A lone histidine sits among the leucines, isoleucines and phenylalanines of a helical surface on our target, the transcriptional repressor PaaX-like C-terminal domain-containing protein from Enterobacterales. The binder is a 76-residue miniprotein with three helices. All structures and binding effects here are predicted by computation, not measured.

Target: MEECWHLTEQNEMYEAFIALFRPLLPLLRDCDPSELTPDRCFQIQLLLIHFYRRVVLKDPLLPEELLPAHWAGQTARQLCINIYQRVSPGALAFVSER

Starting binder: MNSKSVKEFKEEGEEALENLFESFGSKNPEKVDKIVEETFEEIAKFLKKDLGIKPKNKKDAYILFIKFVEKLLDIE

Folding the sequences together gives this model.
């Protein structure tokens, strides 16, 4: 019963995450590789994982059979992975230099 | 239905990403540095209060947080 209200709010959090970060994908794809410096990779990764963990840690992680239609959790997860994997090498290089 | 926490999350995210995108134009790196430092402080607080982990320094906090997030994403 209370779970239905929290699931709606949880899904809105996933949708907010997607709206915030999805525009970053074309920027990463279209930018000159020399402009995606280690410090920028670190900045992107830090913000990405900080905001993602705030959403996912509130998720009860119910099986798909119990989730509402149009659940955005998997889309948000895949978006996070896509950005994370693109910036992770540069971010690790940046941190290794310190 | 309309949650104050969702609105606050959106506003915080929009501010952080707006400053990040402006930094690609080399306009004001000080604003990005401040946001990054504030984010780092929140991560360190999260590790201590929610996970019971006390990082030795900032690099240690970052590595511990990355390992935690990689488990959440189920990647290795």
């Amino acid at each position: 019963m209370e779970e239905c209200w929290h699931l709606t709010e949880q899904n809105e959090m996933y949708e907010a995450f997607i709206a915030l970060f999805r525009p970053l994908l074309p920027l990463l794809r279209d930018c000159d590789p020399s402009e995606l410096t280690p410090d920028r990779c670190f900045q992107i990764q830090l913000l990405l994982i900080h905001f993602y963990r705030r959403v996912v840690l509130k998720d009860p992680l119910l099986p798909e059979e119990l989730l509402p239609a149009h659940w955005a959790g998997q889309t948000a997860r895949q978006l996070c992975i896509n950005i994370y994997q693109r910036v992770s090498p540069g971010a690790l290089a940046f941190v290794s230099e310190r | 239905m309309n949650s104050k926490s969702v609105k606050e999350f959106k506003e915080e995210g929009e501010e952080a990403l707006e400053n990040l995108f402006e930094s690609f134009g080399s306009k004001n790196p000080e604003k990005v540095d401040k946001i990054v430092e504030e984010t780092f402080e929140e991560i360190a607080k999260f590790l201590k209060k929610d996970l019971g982990i006390k990082p030795k320094n900032k690099k240690d906090a970052y590595i511990l947080f990355i390992k935690f997030v990689e488990k959440l994403l189920d990647i290795e």

Each step mutates the running best, initially the starting binder. Residues belong to the binder unless introduced as the target's.

## Step 1

Problem: A16 rests on target L47 and F51, F24 on target R40, and V36 on target Q43 and L46. Does A16T+F24Q+V36F sacrifice predicted binding strength?

Solution: No, predicted strength is preserved, and the running best stays. T16 keeps alanine's partners, Q24 loses steady contact, and F36 meets target F42 and L46. Gains and losses may cancel.

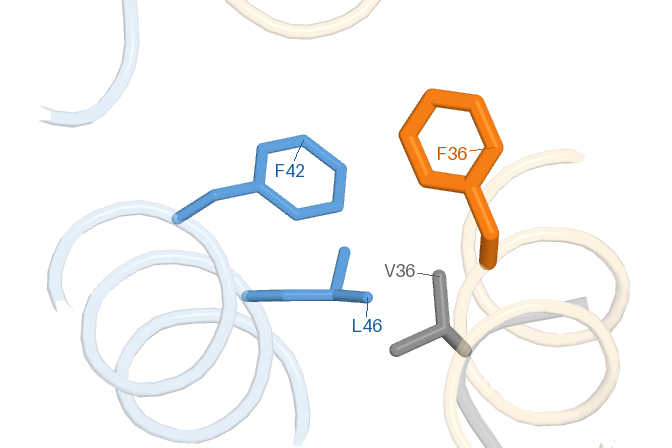
V36F beside target F42 and L46, with the old binder laid onto the new pose (old side chain gray, new orange, target residues blue). In every panel, a dashed line is a polar contact in that particular model; only those that persist from model to model count as bonds in the text.

## Step 2

Problem: V6 touches target E12 and M13, L20 touches target I44 and L47, and I75 touches target I81 and Y84. I need a binder at least as good as the running best. Does V6A+L20D+I75T clear that bar?

Solution: No, it is predicted to fall short. A6 keeps only target E12, while D20 and T75 lose steady contact. Smaller or polar side chains probably leave these hydrophobic patches uncovered.

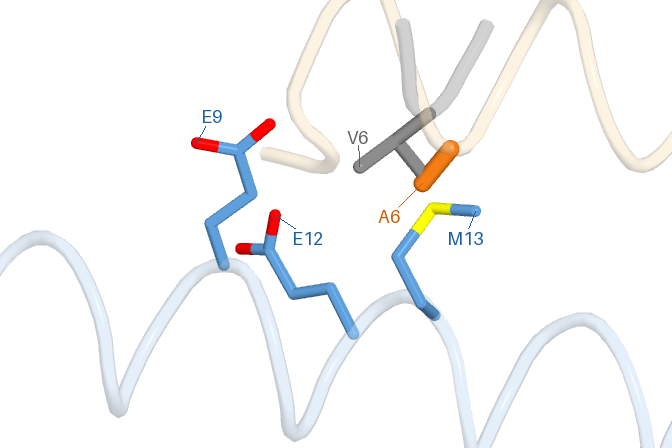
V6A near target E9, E12 and M13.

## Step 3

Problem: K59 lies against target V95, F68 against target L57, and L72 against target R53, V56 and L57. Statement: K59T+F68V+L72K would impair recognition of the target. True?

Solution: True, modelled recognition is impaired. T59 only grazes the target, V68 loses its hold, and K72 retains just target L57. The third helix likely suffers from reduced nonpolar packing.

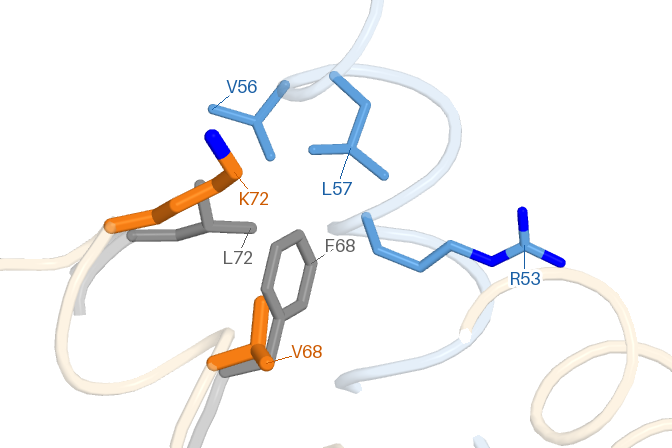
L72K and F68V with target R53, V56 and L57.

## Step 4

Problem: F9 nestles among target M13, A16, F17, L20, F51, R54 and V55. V69 touches target I49, and L73 packs against target Y52, C80 and I81. What's the binding verdict on F9L+V69F+L73W?

Solution: Unfavorable: weaker predicted binding. L9 retains only target M13, F51 and V55. F69 adds target Y52 and R53, but W73 loses leucine's packing, keeping only a backbone hydrogen bond to target R77. Poorer fit at 9 and 73 may outweigh the gain.

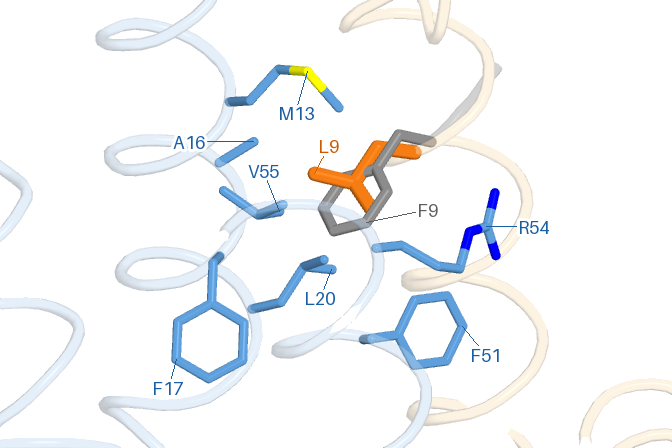
F9L amid target M13, A16, F17, L20, F51, R54 and V55.

## Step 5

Problem: L17 covers target L20 and F21, S23 hydrogen-bonds to target R40, and L72 touches target R53, V56 and L57. Can L17S+S23W+L72F be regarded as beneficial for engaging the target?

Solution: No, it is predicted to be detrimental. S17 loses target F21, and F72 loses target R53. W23 packs against target R40 and I44 but gives up the hydrogen bonds, so added bulk apparently fails to repay the losses.

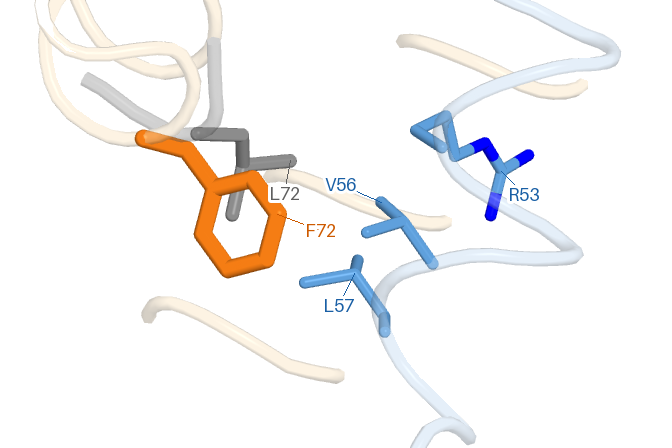
L72F against target R53, V56 and L57.

## Step 6

Problem: S5 grazes target E9, S26 grazes target R40, and E70 hydrogen-bonds to target Y84. Does S5R+S26Q+E70K sacrifice predicted binding strength?

Solution: No, it holds about level, and the running best stays. R5 forms a salt bridge with target E9 and a hydrogen bond to the backbone of target R54. Q26 makes no steady contact, and K70 touches target Y84 without the hydrogen bond. These polar exchanges may offset one another.

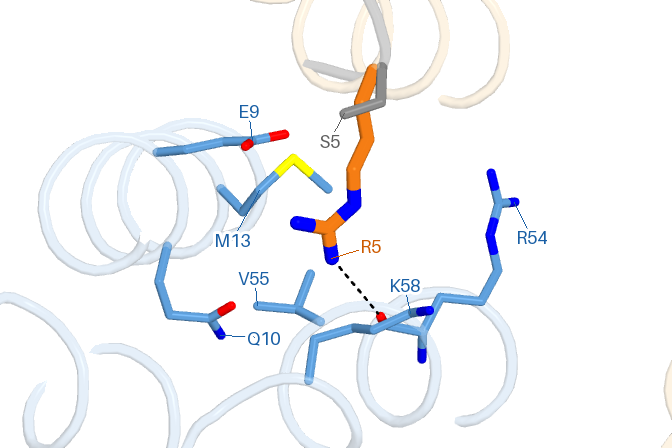
S5R among target E9, Q10, M13, R54, V55 and K58.

## Step 7

Problem: T39 touches target L46, L47 and H50, F65 touches target I49, H50 and R53, and E70 bonds to target Y84. Does T39V+F65W+E70D at least equal the running best?

Solution: Yes, it matches it in prediction, without replacing it. V39 keeps only target H50, W65 keeps target I49 and R53, and D70 preserves the hydrogen bond. Conserving each side chain's general character may soften the lost packing.

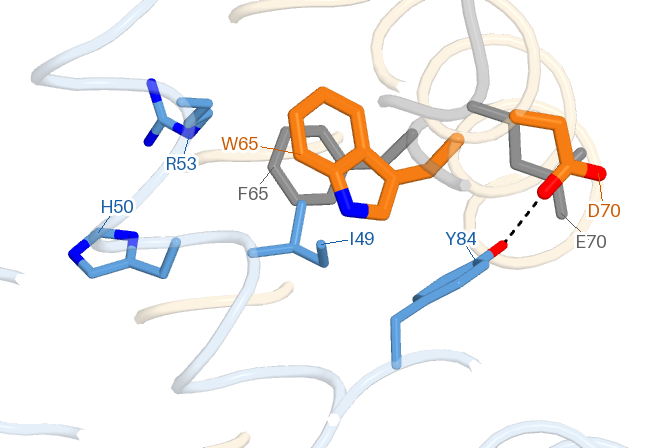
F65W and E70D with target I49, H50, R53 and Y84.

## Step 8

Problem: M1 touches target W5, N2 has no steady partner, and V6 touches target E12 and M13. Statement: M1N+N2M+V6Y would impair recognition. True?

Solution: Not true; predicted recognition improves, and this becomes the running best. N1 loses the packing on target W5, M2 reaches target E9, and Y6 keeps valine's partners. S5 also gains a hydrogen bond to target K58. Larger side chains may seat this end better, though no single mutation can be credited.

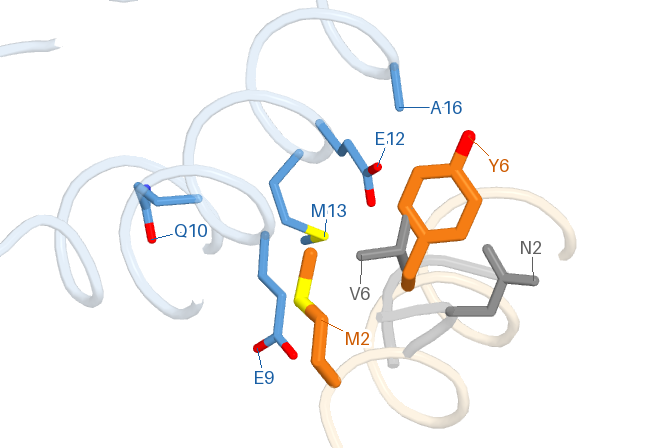
V6Y and N2M near target E9, Q10, E12, M13 and A16.

## Step 9

Problem: G13 scarcely reaches target L20 and F51, and F40 touches target L46. Y62 packs against target F42, L46 and V95 and hydrogen-bonds to target Q45. What's the verdict on G13L+F40L+Y62F?

Solution: Favorable: stronger predicted binding, so these mutations are carried forward too. L13 contacts target A16, L20, F21 and F51, and L40 adds target F42. F62 trades its hydrogen bond for packing on target Q45 and A91. Leucine plausibly fills a hydrophobic gap left by glycine, and suits a helix better, but all three may contribute.

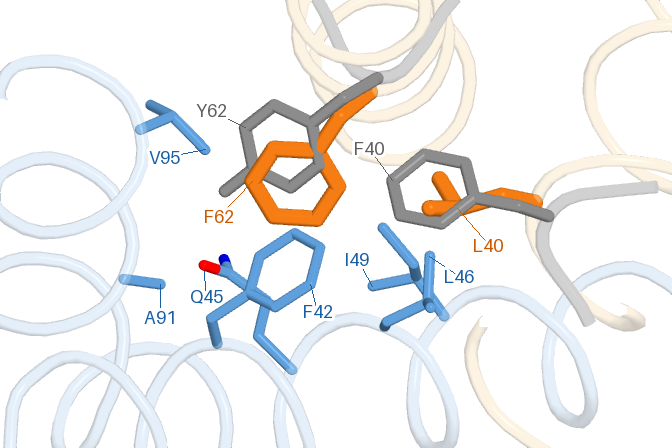
Y62F and F40L with target F42, Q45, L46, I49, A91 and V95.

## Step 10

Problem: L13 spans target A16, L20, F21 and F51, F24 touches target L27 and R40, and E42 hydrogen-bonds to target H50. Can L13A+F24L+E42D be regarded as beneficial?

Solution: No, it is predicted to be severely detrimental. A13 keeps only target F51, L24 only target R40, and D42 just brushes the histidine. Each side chain shrinks, probably beyond easy reach of its partners.

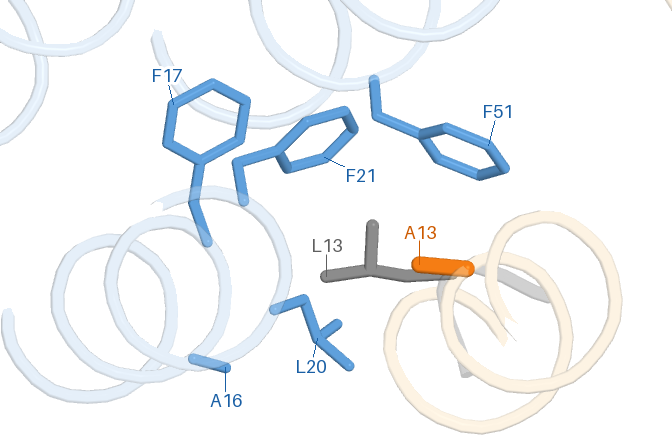
L13A facing target A16, F17, L20, F21 and F51.

## Step 11

Problem: Y6 lies on target E9, E12 and M13, and F65 on target I49, H50 and R53. I66 now only skims target Q45, I49, Y84 and L92. Does Y6E+F65L+I66R sacrifice predicted strength?

Solution: No, it is about preserved, and the running best stays. The pose shifts, placing E6 near the like charge of target D32, and L65 loses target H50. R66 hydrogen-bonds to target Q45, Y84 and S88, which may compensate.

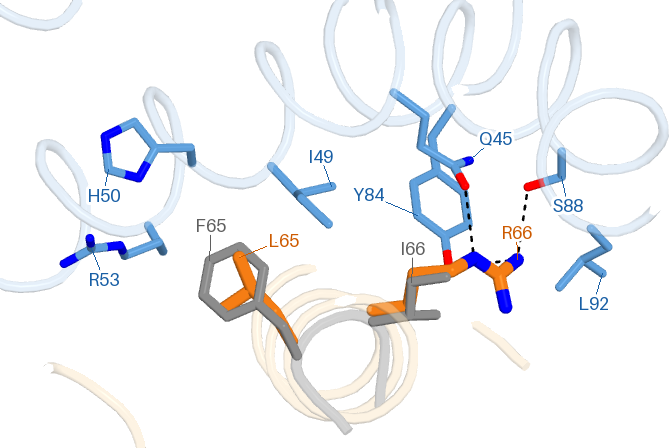
I66R and F65L with target Q45, I49, H50, R53, Y84, S88 and L92.

## Step 12

Problem: Y6 and F65 start with those same partners, and E42 bonds to target H50. Does Y6E+E42D+F65L at least equal the running best?

Solution: No, it falls short in prediction. The pose again shifts, with E6 near target D32, and both D42 and L65 lose their grip on target H50. The difference from step 11 could reflect the absent arginine, the shortened acid, or both.

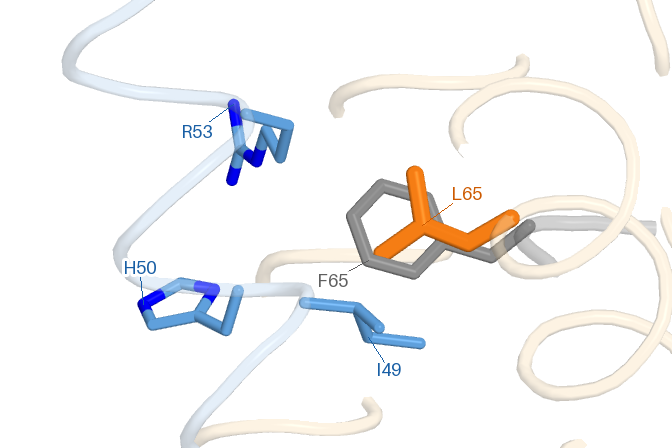
F65L beside target I49, H50 and R53.

## Step 13

Problem: Y6 touches target E9, E12 and M13, L20 touches target I44, and F68 touches target L57. Statement: Y6R+L20V+F68Q would impair recognition. True?

Solution: True, predicted recognition is badly impaired. The model finds no reliable placement for the binder, so contacts cannot explain the result. Losing nonpolar surface at several sites is one possibility.

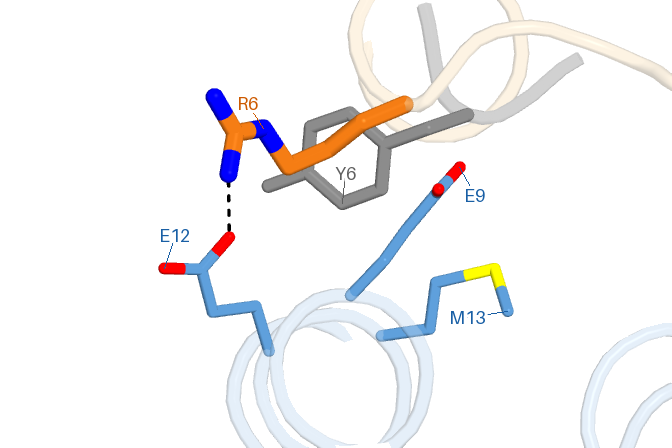
Y6R with target E9, E12 and M13.

## Step 14

Problem: L13 covers target A16, L20, F21 and F51, D33 grazes target Q43, and I66 skims the patch around target Y84. What's the verdict on L13E+D33P+I66V?

Solution: Unfavorable: much weaker predicted binding. E13 forms a salt bridge with target R54 but keeps only target F51 from leucine's patch. P33 still grazes target Q43, and V66 touches target Y84. A charge likely suits that patch poorly, and proline may strain the second helix.

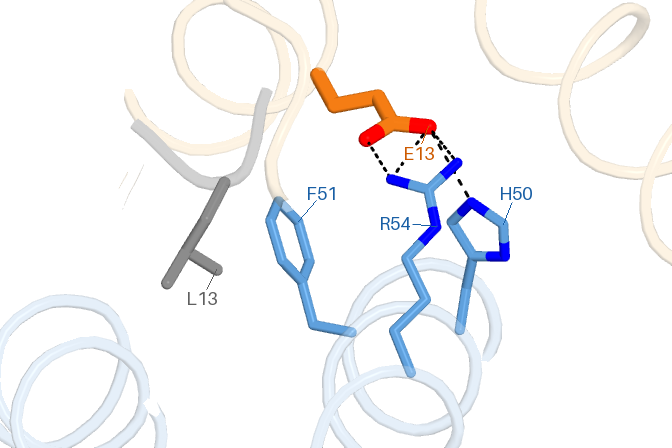
L13E near target H50, F51 and R54, with the old binder laid onto the new pose.

## Step 15

Problem: F21 packs against target P23, L24 and L27, V36 against target Q43 and L46, and E70 bonds to target Y84. Can F21L+V36S+E70Y be regarded as beneficial?

Solution: No, the predicted harm is large. L21 and S36 make only glancing contacts, while Y70 keeps the hydrogen bond. Lost packing at 21 and 36 is the likeliest cause.

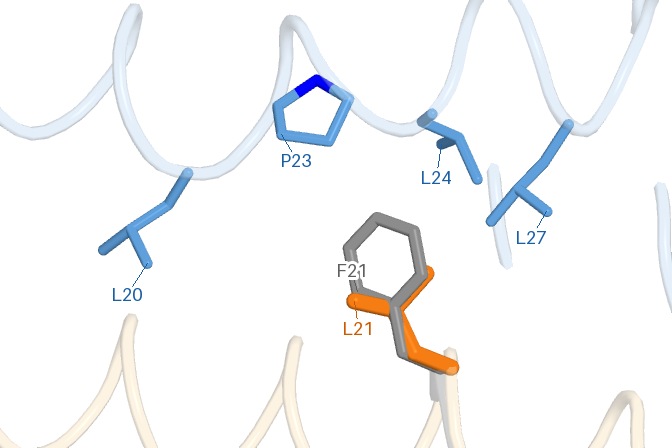
F21L beside target L20, P23, L24 and L27.

## Step 16

Problem: S5 hydrogen-bonds to target K58, L17 covers target L20 and F21, and I43 touches target L46. Does S5D+L17N+I43E sacrifice predicted strength?

Solution: Yes, a great deal of it. D5 forms a salt bridge with target K58, and E43 forms one with target R53 while bonding to target H50. However, E43 leaves target L46 and N17 loses target F21. The new charge pairs seem unable to replace hydrophobic contact.

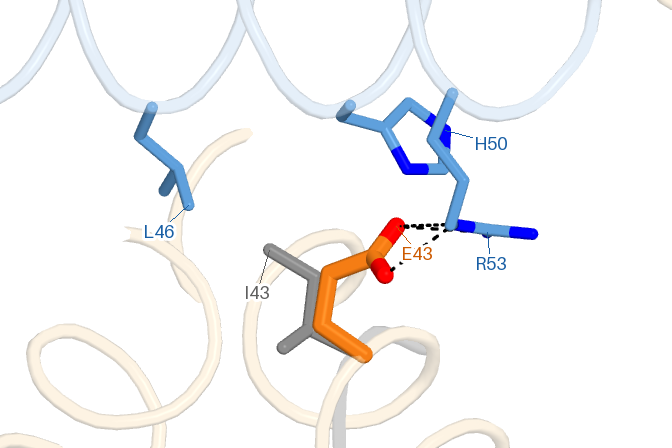
I43E with target L46, H50 and R53.

## Step 17

Problem: L17 rests on target L20 and F21, while E42 and E70 hydrogen-bond to target H50 and Y84, respectively. Does L17K+E42D+E70Y at least equal the running best?

Solution: No, it is predicted to fall far short. K17 loses target F21, as serine and asparagine did, and neither D42 nor Y70 keeps its hydrogen bond. These losses probably add up.

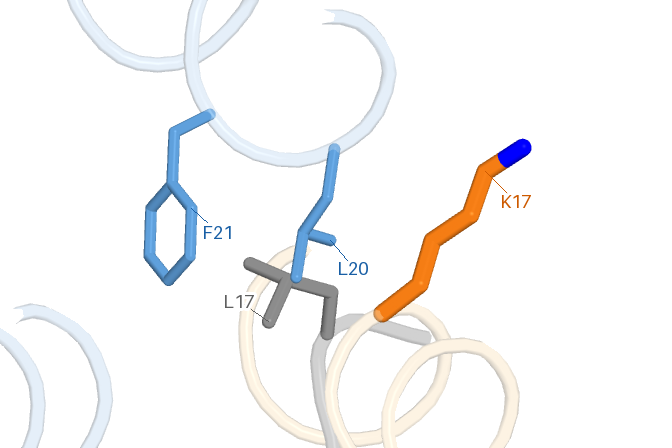
L17K facing target L20 and F21.

## Step 18

Problem: L13 touches target A16, L20, F21 and F51, K59 touches target V95, and F65 touches target I49, H50 and R53. Statement: L13K+K59Y+F65I would impair recognition. True?

Solution: True, modelled recognition suffers greatly. Y59 adds target F42, but I65 loses target H50 and K13 keeps only target F51. Together with step 14, this suggests that neither charge suits position 13.

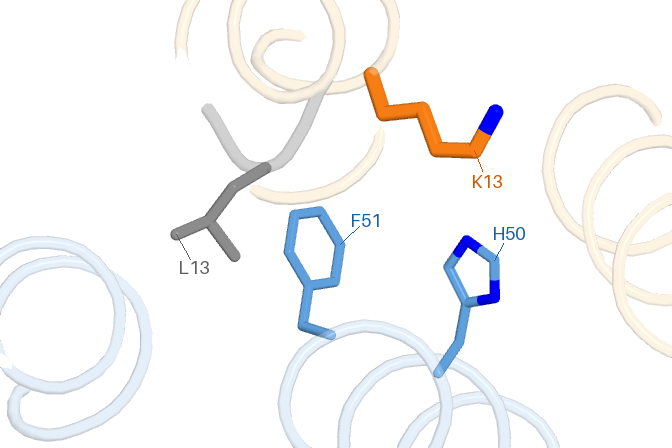
L13K near target H50 and F51, with the old binder laid onto the new pose.

## What the target wants

The best design comes from step 9 and carries M1N+N2M+V6Y+G13L+F40L+Y62F. It is predicted to bind far better than the starting binder, with a confidently modelled interface.

Final binder: NMSKSYKEFKEELEEALENLFESFGSKNPEKVDKIVEETLEEIAKFLKKDLGIKPKNKKDAFILFIKFVEKLLDIE

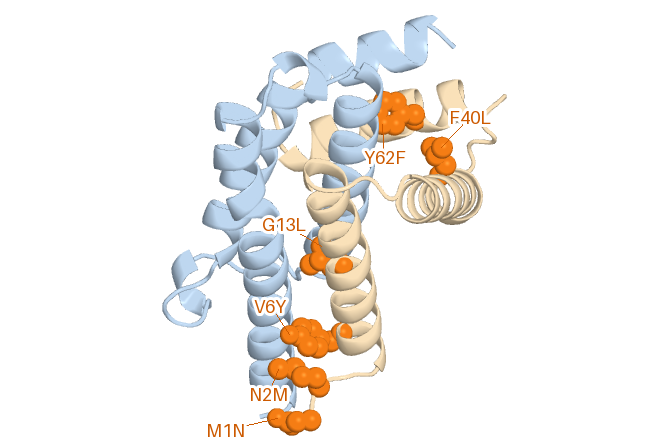
The final complex, with the target pale blue, the binder pale orange and side chains that differ from the start as orange spheres.

Because mutations come in groups, preferences at single positions are inferences. The predictions favor a well-filled hydrophobic face on the first helix: F9, L13 and L17 over the region around target F51, L20 and F21, followed by L20 on target I44 and F21 on target L24 and L27. M2 and Y6 extend this face toward target E9 and E12.

On the other helices, they favor nonpolar V36, L40 and I43 around target L46, F62 by target F42, F68 and L72 on target L57, and L73 and I75 by target I81. Among polar contacts, they favor S23 bonding to target R40 and a glutamate at 42, long enough to reach target H50. Positions 5, 65, 66 and 70 accept some substitutions, depending on the accompanying mutations.

The predictions argue against shrinking the hydrophobic anchors, placing polar or charged side chains at 13, 17 or 20, and giving up close packing for a salt bridge.